Swaps in a minibinder against a Capnocytophaga lipocalin-like domain-containing protein

Target sequence: MRKLLTFIYFFSTLSVVFAQQPDSLATHPLIGTWTIQEQRLDGGSTHLNDCEKQSTYIFTTDEIIENYYKNYKGNCVVLNTNKDKYTLQGNRIIRRDEPELNNTFYIRDNILTLTFSGKDEDGNKHIAIIILKKTNP

Starting binder, 87 residues: LLPANAYLTRKQFREYILKNLHLLPPELQIKYREALDKFFEPDDDDNDPDEKDENKDSARSPGAIMMIIRKFHKDIREYQKELKKNQ

Structure prediction before any mutation:
Amino acid sequence: MRKLLTFIYFFSTLSVVFAQQPDSLATHPLIGTWTIQEQRLDGGSTHLNDCEKQSTYIFTTDEIIENYYKNYKGNCVVLNTNKDKYTLQGNRIIRRDEPELNNTFYIRDNILTLTFSGKDEDGNKHIAIIILKKTNP
Amino acid sequence: LLPANAYLTRKQFREYILKNLHLLPPELQIKYREALDKFFEPDDDDNDPDEKDENKDSARSPGAIMMIIRKFHKDIREYQKELKKNQ
């Protein structure tokens, strides 16, 4: 009876280890809350006011939560919230519902750089960059 | 519908949403009209060049435009799938 319980505990511990392997991969530096500092388009910096700088990107083990803030009628309100399932392929972020979105990332010194590329109606390529600072999770 | 990576000016963004609102149920049509109102509300604490030049406004709001477009397409796909299931 004691030997059987020890064996069951060992298998249960093994199962917990398997479940934590995705979680230990999810200790990736990307995981956490990131606050927008700057936006750029084709190398040119854009203006962000204090309200817009409250905007966040939150990376969990399997979701990206995006909150964008804007002043509206004298109040700083949420303009839009997105929640996407994602996976990583190297430095590429693959969103489940938008797999064709060209979105890459780079992290250095708690600064996250998100890069998005797309094309205008004439086929010209444009590159949007969002620069974020990690807030303490 | 446009691809997720489509680059739109602020003017093109407004026109695209309004052109395709009919693909959504009435309650979501109201929600997206309100989102446009919020997006285009002049910000009272700065002098924002994006609010003054519609053809250059993607520089101010590239993240917001892309984010709203992704949600817009997701909502359209969900509603259109529901309509096909009932037909």

The site spans the target's strands and nearby loops, combining nonpolar side chains such as L41, V77 and L79 with the acids E66, D84 and E98. All structures and binding outcomes here are computed, and none has been measured. Each candidate alters the incumbent, the best binder so far, and is compared with it. Its swaps carry forward only if it takes over.

Assume E to M at position 41 were introduced. Is binding predicted to drop? Yes, sharply. In a binder loop, E41 rests against target Y72 and hydrogen bonds through its backbone to target K70. Methionine could in principle do both, so these contacts do not explain why no reliable binding pose emerges.

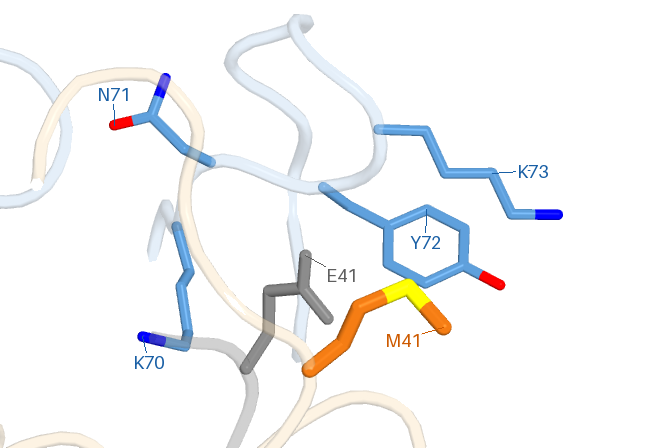
E to M at position 41, with the old side chain gray, the new one orange, and target K70, N71, Y72 and K73 blue. The close-ups each come from a single predicted structure, whose polar contacts are dashed; the text goes by what most predictions agree on, which may be fewer bonds.

Would S to V at position 58 be a step backward? No, the prediction is more like standing still. Both side chains only graze target L41 from this loop, so valine probably has little to grip.

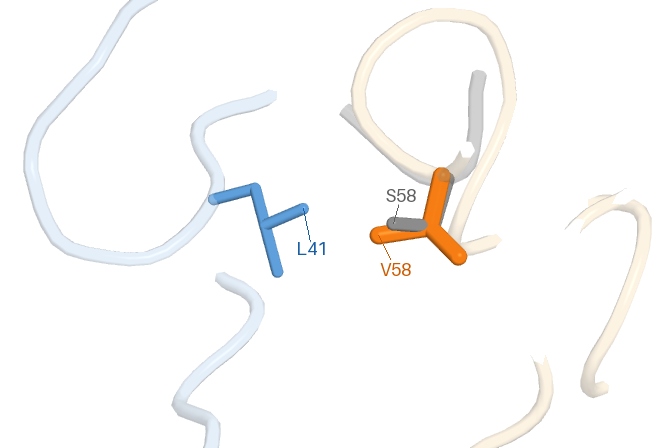
S to V at position 58, with target L41.

Does combining A to R at position 4, D to L at 43 and I to M at 68 enhance binding? No, it greatly reduces predicted binding. Originally, A4 touches target E98, D43 hydrogen bonds to target N49 and N71, and I68 meets target L79 and N80. Leucine cannot make aspartate's side-chain bonds, but the candidate cannot be placed reliably and no swap is isolated.

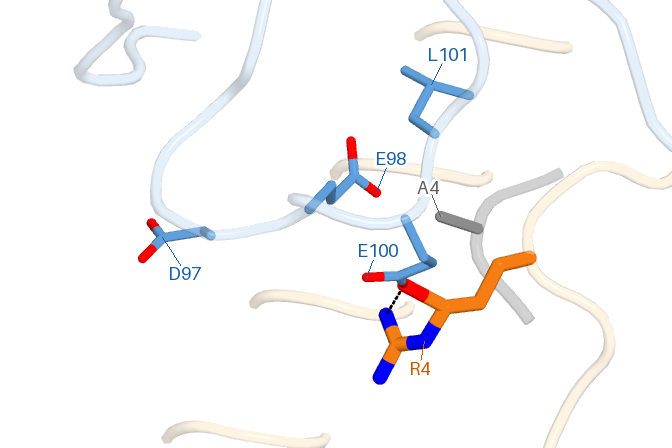
A to R at position 4, with target D97, E98, E100 and L101.

Assume D to S at position 46, I to L at 68 and R to W at 77 were introduced. Is binding predicted to drop? Yes, steeply, leaving no dependable pose. In the incumbent, D46 touches target H47, I68 sits against target L79 and N80, and R77 forms a salt bridge with target E98. Losing that charge pair or reshaping the packing could each contribute.

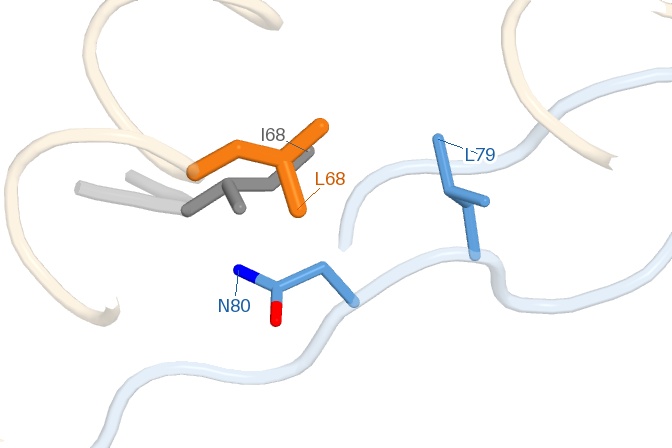
I to L at position 68, with target L79 and N80.

Would F to Y at position 39 be a step backward? Yes, predicted binding worsens. In the binder's second helix, phenylalanine lies against target L79, whereas tyrosine meets target K70. Binder N5 and Y7 also lose their backbone bonds to target K119, although other contacts form. The added hydroxyl may suit the nonpolar patch poorly.

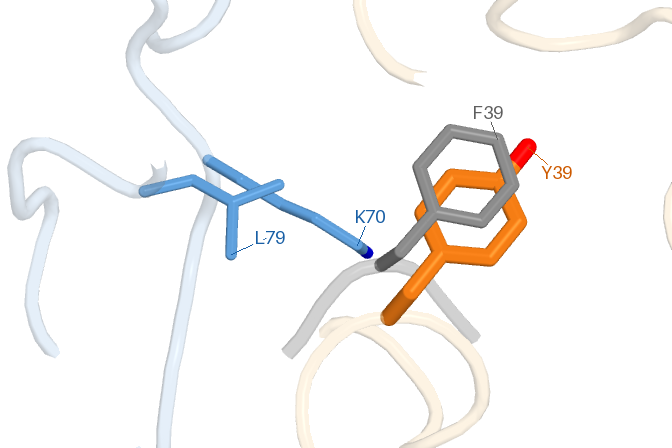
F to Y at position 39, with target K70 and L79.

Does K to E at position 38 enhance binding? No, predicted binding falls heavily, with no credible pose. From the second helix, lysine lies across target Y72, V77 and L79. Its long hydrocarbon stem probably suits them better than glutamate's shorter stem and carboxylate.

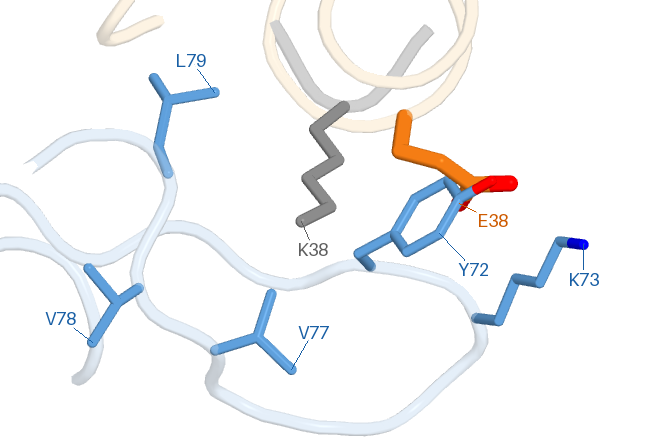
K to E at position 38, overlaid on the incumbent's pose, with target Y72, V77 and L79.

Assume K to S at position 38, R to Y at 60 and I to L at 68 were introduced. Is binding predicted to drop? Yes, severely, and the placement becomes uncertain. Serine offers little to replace K38's packing, tyrosine cannot keep R60's salt bridge to target E52, and leucine changes the shape facing target L79. Their separate effects are unknown.

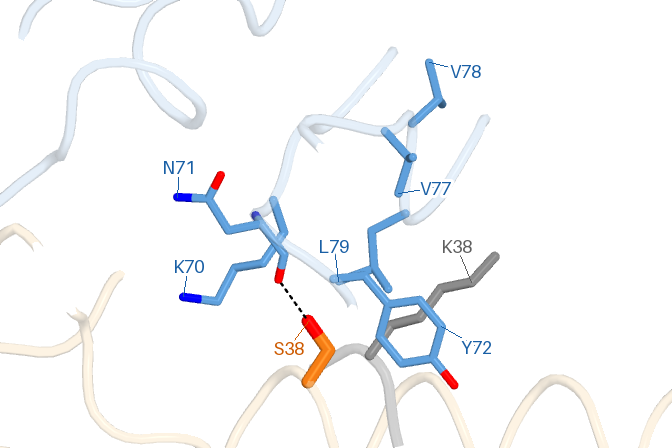
K to S at position 38, with target Y72, V77 and L79.

Would D to K at position 43, A to H at 59 and R to Y at 77 be a step backward? Yes, a large predicted one, with no trustworthy pose. The swaps reverse a charge beside target N49 and N71, add bulk against target L41 and remove the charge paired with target E98. Any of these could matter.

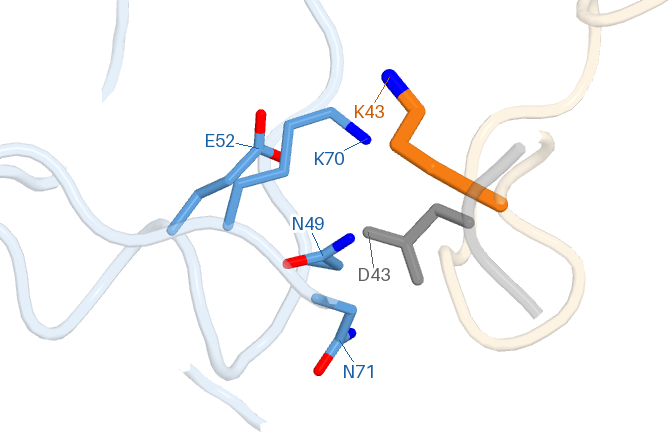
D to K at position 43, overlaid on the incumbent's pose, with target N49, E52, K70 and N71.

Does R to K at position 70 enhance binding? No, it drastically reduces predicted binding and leaves the pose unresolved. From the third helix, R70 forms salt bridges with target E66 and D84. Lysine keeps the charge, suggesting that arginine's reach and broad, forked tip are needed to engage both acids.

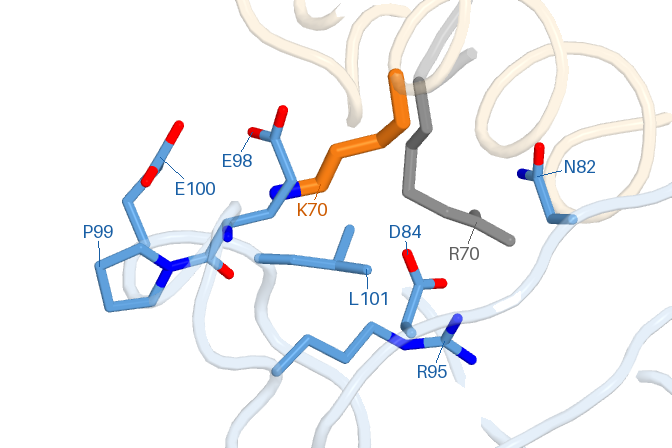
R to K at position 70, overlaid on the incumbent's pose, with target D84, R95, E98 and L101.

Assume A to S at position 4, D to K at 43 and D to V at 46 were introduced. Is binding predicted to drop? Yes. Position 4 trades contact with target E98 for a hydrogen bond to target E100, while positions 43 and 46 let go of target N49, N71 and H47. Those loop losses may outweigh the new bonds, though no swap is tested alone.

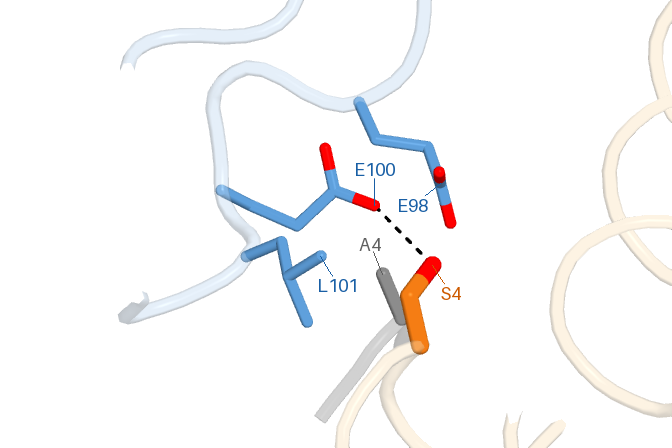
A to S at position 4, with target E98, E100 and L101.

Would D to L at position 57 be a step backward? No, it is a predicted step forward, and this candidate becomes the incumbent. The loop aspartate has no lasting target partner, whereas leucine settles against target H126, plausibly because a nonpolar side chain covers the ring better. Contacts also shift elsewhere, with binder A4 gaining a backbone bond to target E100 and binder N5 losing one to target K119.

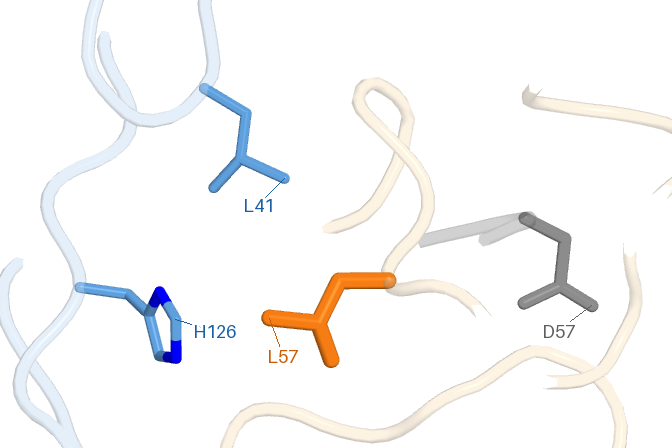
D to L at position 57, with the old binder overlaid on the new pose beside target L41 and H126.

Does D to I at position 45 enhance binding? No, predicted binding is essentially unaltered. Aspartate only brushes target H47 and N49, and isoleucine finds no consistent partner, so this loop position seems to contribute little.

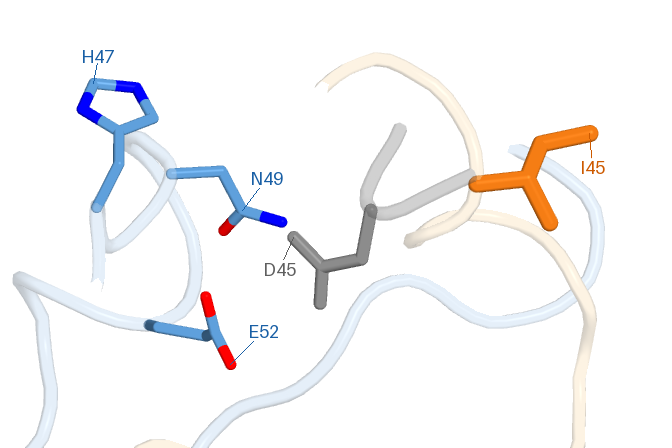
D to I at position 45, with target H47, N49 and E52.

Assume N to S at position 5, D to R at 45 and S to F at 58 were introduced. Is binding predicted to drop? Yes. Binder N5 touches target L101 and G118 and hydrogen bonds to the target's S117 backbone, while the shorter serine hardly reaches them. Binder R45 gains a salt bridge to target E52, and F58 finds no stable contact. A new charge pair evidently does not guarantee a net gain.

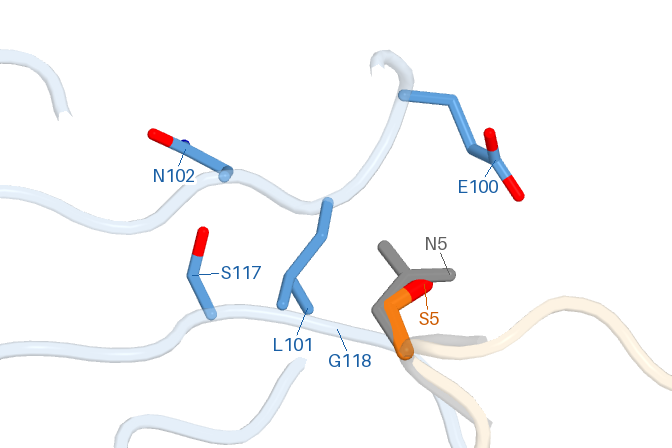
N to S at position 5, with target L101, S117 and G118.

Would A to L at position 59 be a step backward? Yes, modelled binding worsens. In the third helix, leucine keeps alanine's contact with target T46 and adds target L41, but binder P62 loses target F116 and I130. The extra bulk may shift how the helix sits.

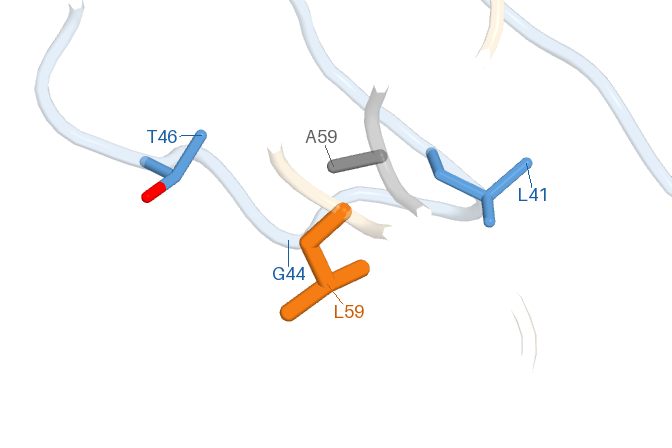
A to L at position 59, with target L41, G44 and T46.

Does F to R at position 39 enhance binding? No, predicted binding is far weaker, with no convincing pose. A flexible, charged side chain replaces the ring against target L79. Together with the tyrosine result, this suggests a preference for a wholly nonpolar partner.

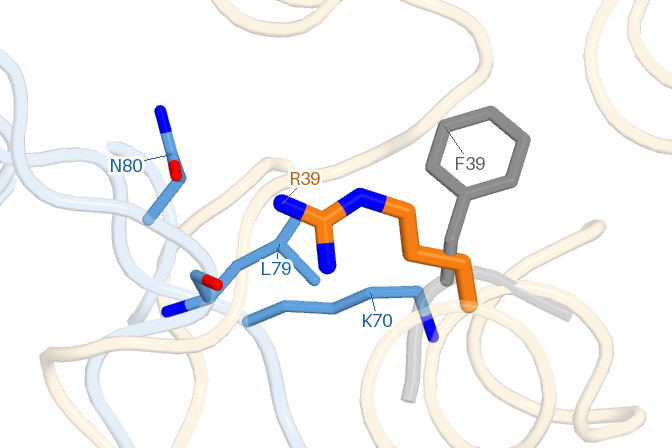
F to R at position 39, overlaid on the incumbent's pose, with target K70, L79 and N80.

Assume R to Q at position 70 were introduced. Is binding predicted to drop? Yes, by a wide margin. Glutamine hydrogen bonds to target D84 and R95 but forfeits both salt bridges. Since lysine also fares badly, charge and shape probably matter together.

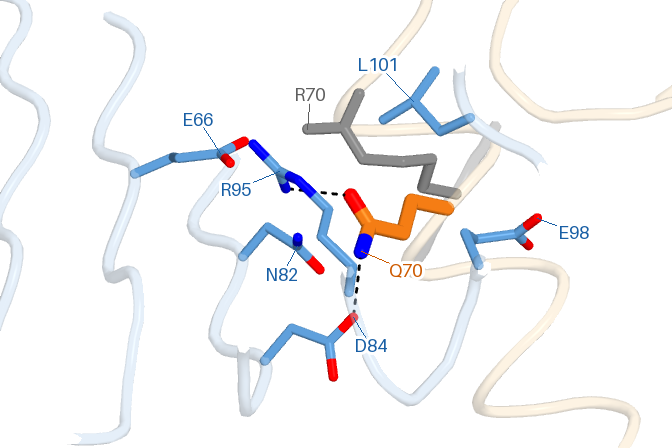
R to Q at position 70, with target E66, D84, R95 and E98.

Would Y to F at position 7, K to I at 38 and E to Y at 41 be a step backward? No, predicted binding improves, and all three join L57 in the incumbent. F7 gives up tyrosine's hydrogen bonds to the target backbone at F116 and A128 but retains its packing. I38 covers target Y72, V77 and L79, suggesting that lysine's charge is dispensable. Y41 keeps target K70 and Y72 and adds K73, perhaps offering a flat face that methionine lacks. The credit belongs to the set.

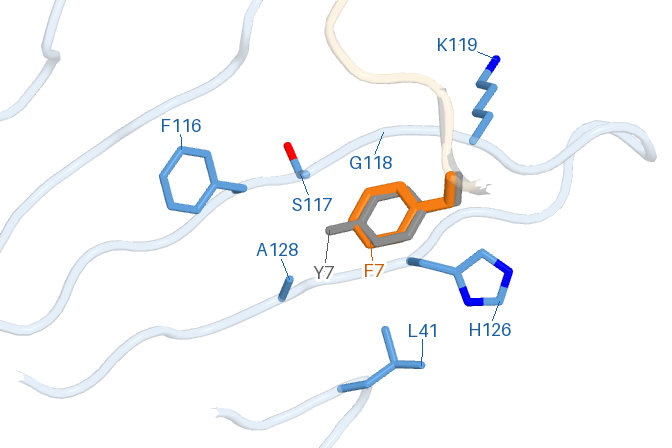
Y to F at position 7, with target L41, F116, K119, H126 and A128.

Does P to V at position 62 enhance binding? Yes, it enhances predicted binding and enters the incumbent. Both residues touch target A128, but new backbone hydrogen bonds link binder A59, G63 and N5 to target Q39, Y68 and K119, respectively. Removing proline's rigid ring may let the third helix seat better.

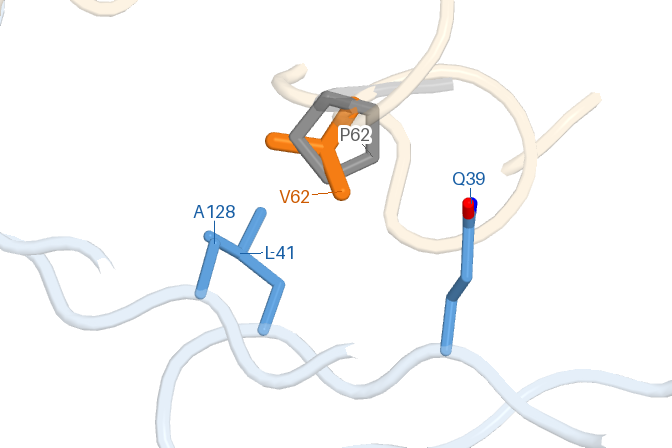
P to V at position 62, with target Q39, L41 and A128.

Assume A to G at position 59 were introduced. Is binding predicted to drop? No, it stays about level, so alanine remains. Its backbone bond to target Q39 and packing against target T46 fade to glancing contacts, perhaps offset by gains such as a salt bridge from binder D43 to target K70.

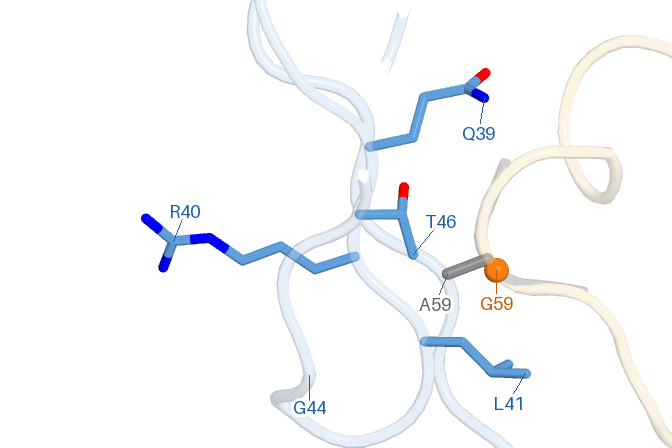
A to G at position 59, with target Q39, L41 and T46.

The best design carries F7, I38, Y41, L57 and V62, and is predicted to bind far better than the start, with a confidently modelled interface: LLPANAFLTRKQFREYILKNLHLLPPELQIKYREALDIFFYPDDDDNDPDEKDENKLSARSVGAIMMIIRKFHKDIREYQKELKKNQ

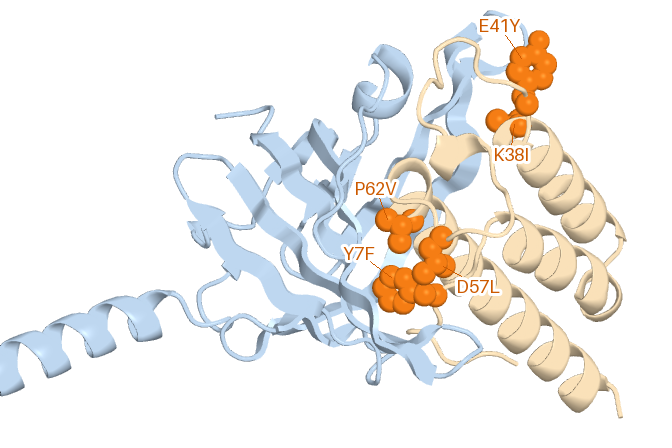
The final complex, with the target pale blue, the binder pale orange and side chains that differ from the start as orange spheres.

The predictions favor arginine at binder position 70, bridging target E66 and D84, with binder K74 and R77 pairing with target D84 and E98. They favor nonpolar packing around target Y72, V77 and L79, supplied by phenylalanine at 39 and isoleucines at 38 and 68, with tyrosine at 41 alongside. Against target L41 and H126, the preferred binder places an aromatic ring at 7 and leucine at 57, while its third helix does best with a small residue at 59 and valine over proline at 62. The swaps predicted to hurt on their own, and so to avoid, are lysine or glutamine at 70, tyrosine or arginine at 39, glutamate at 38, methionine at 41 and leucine at 59.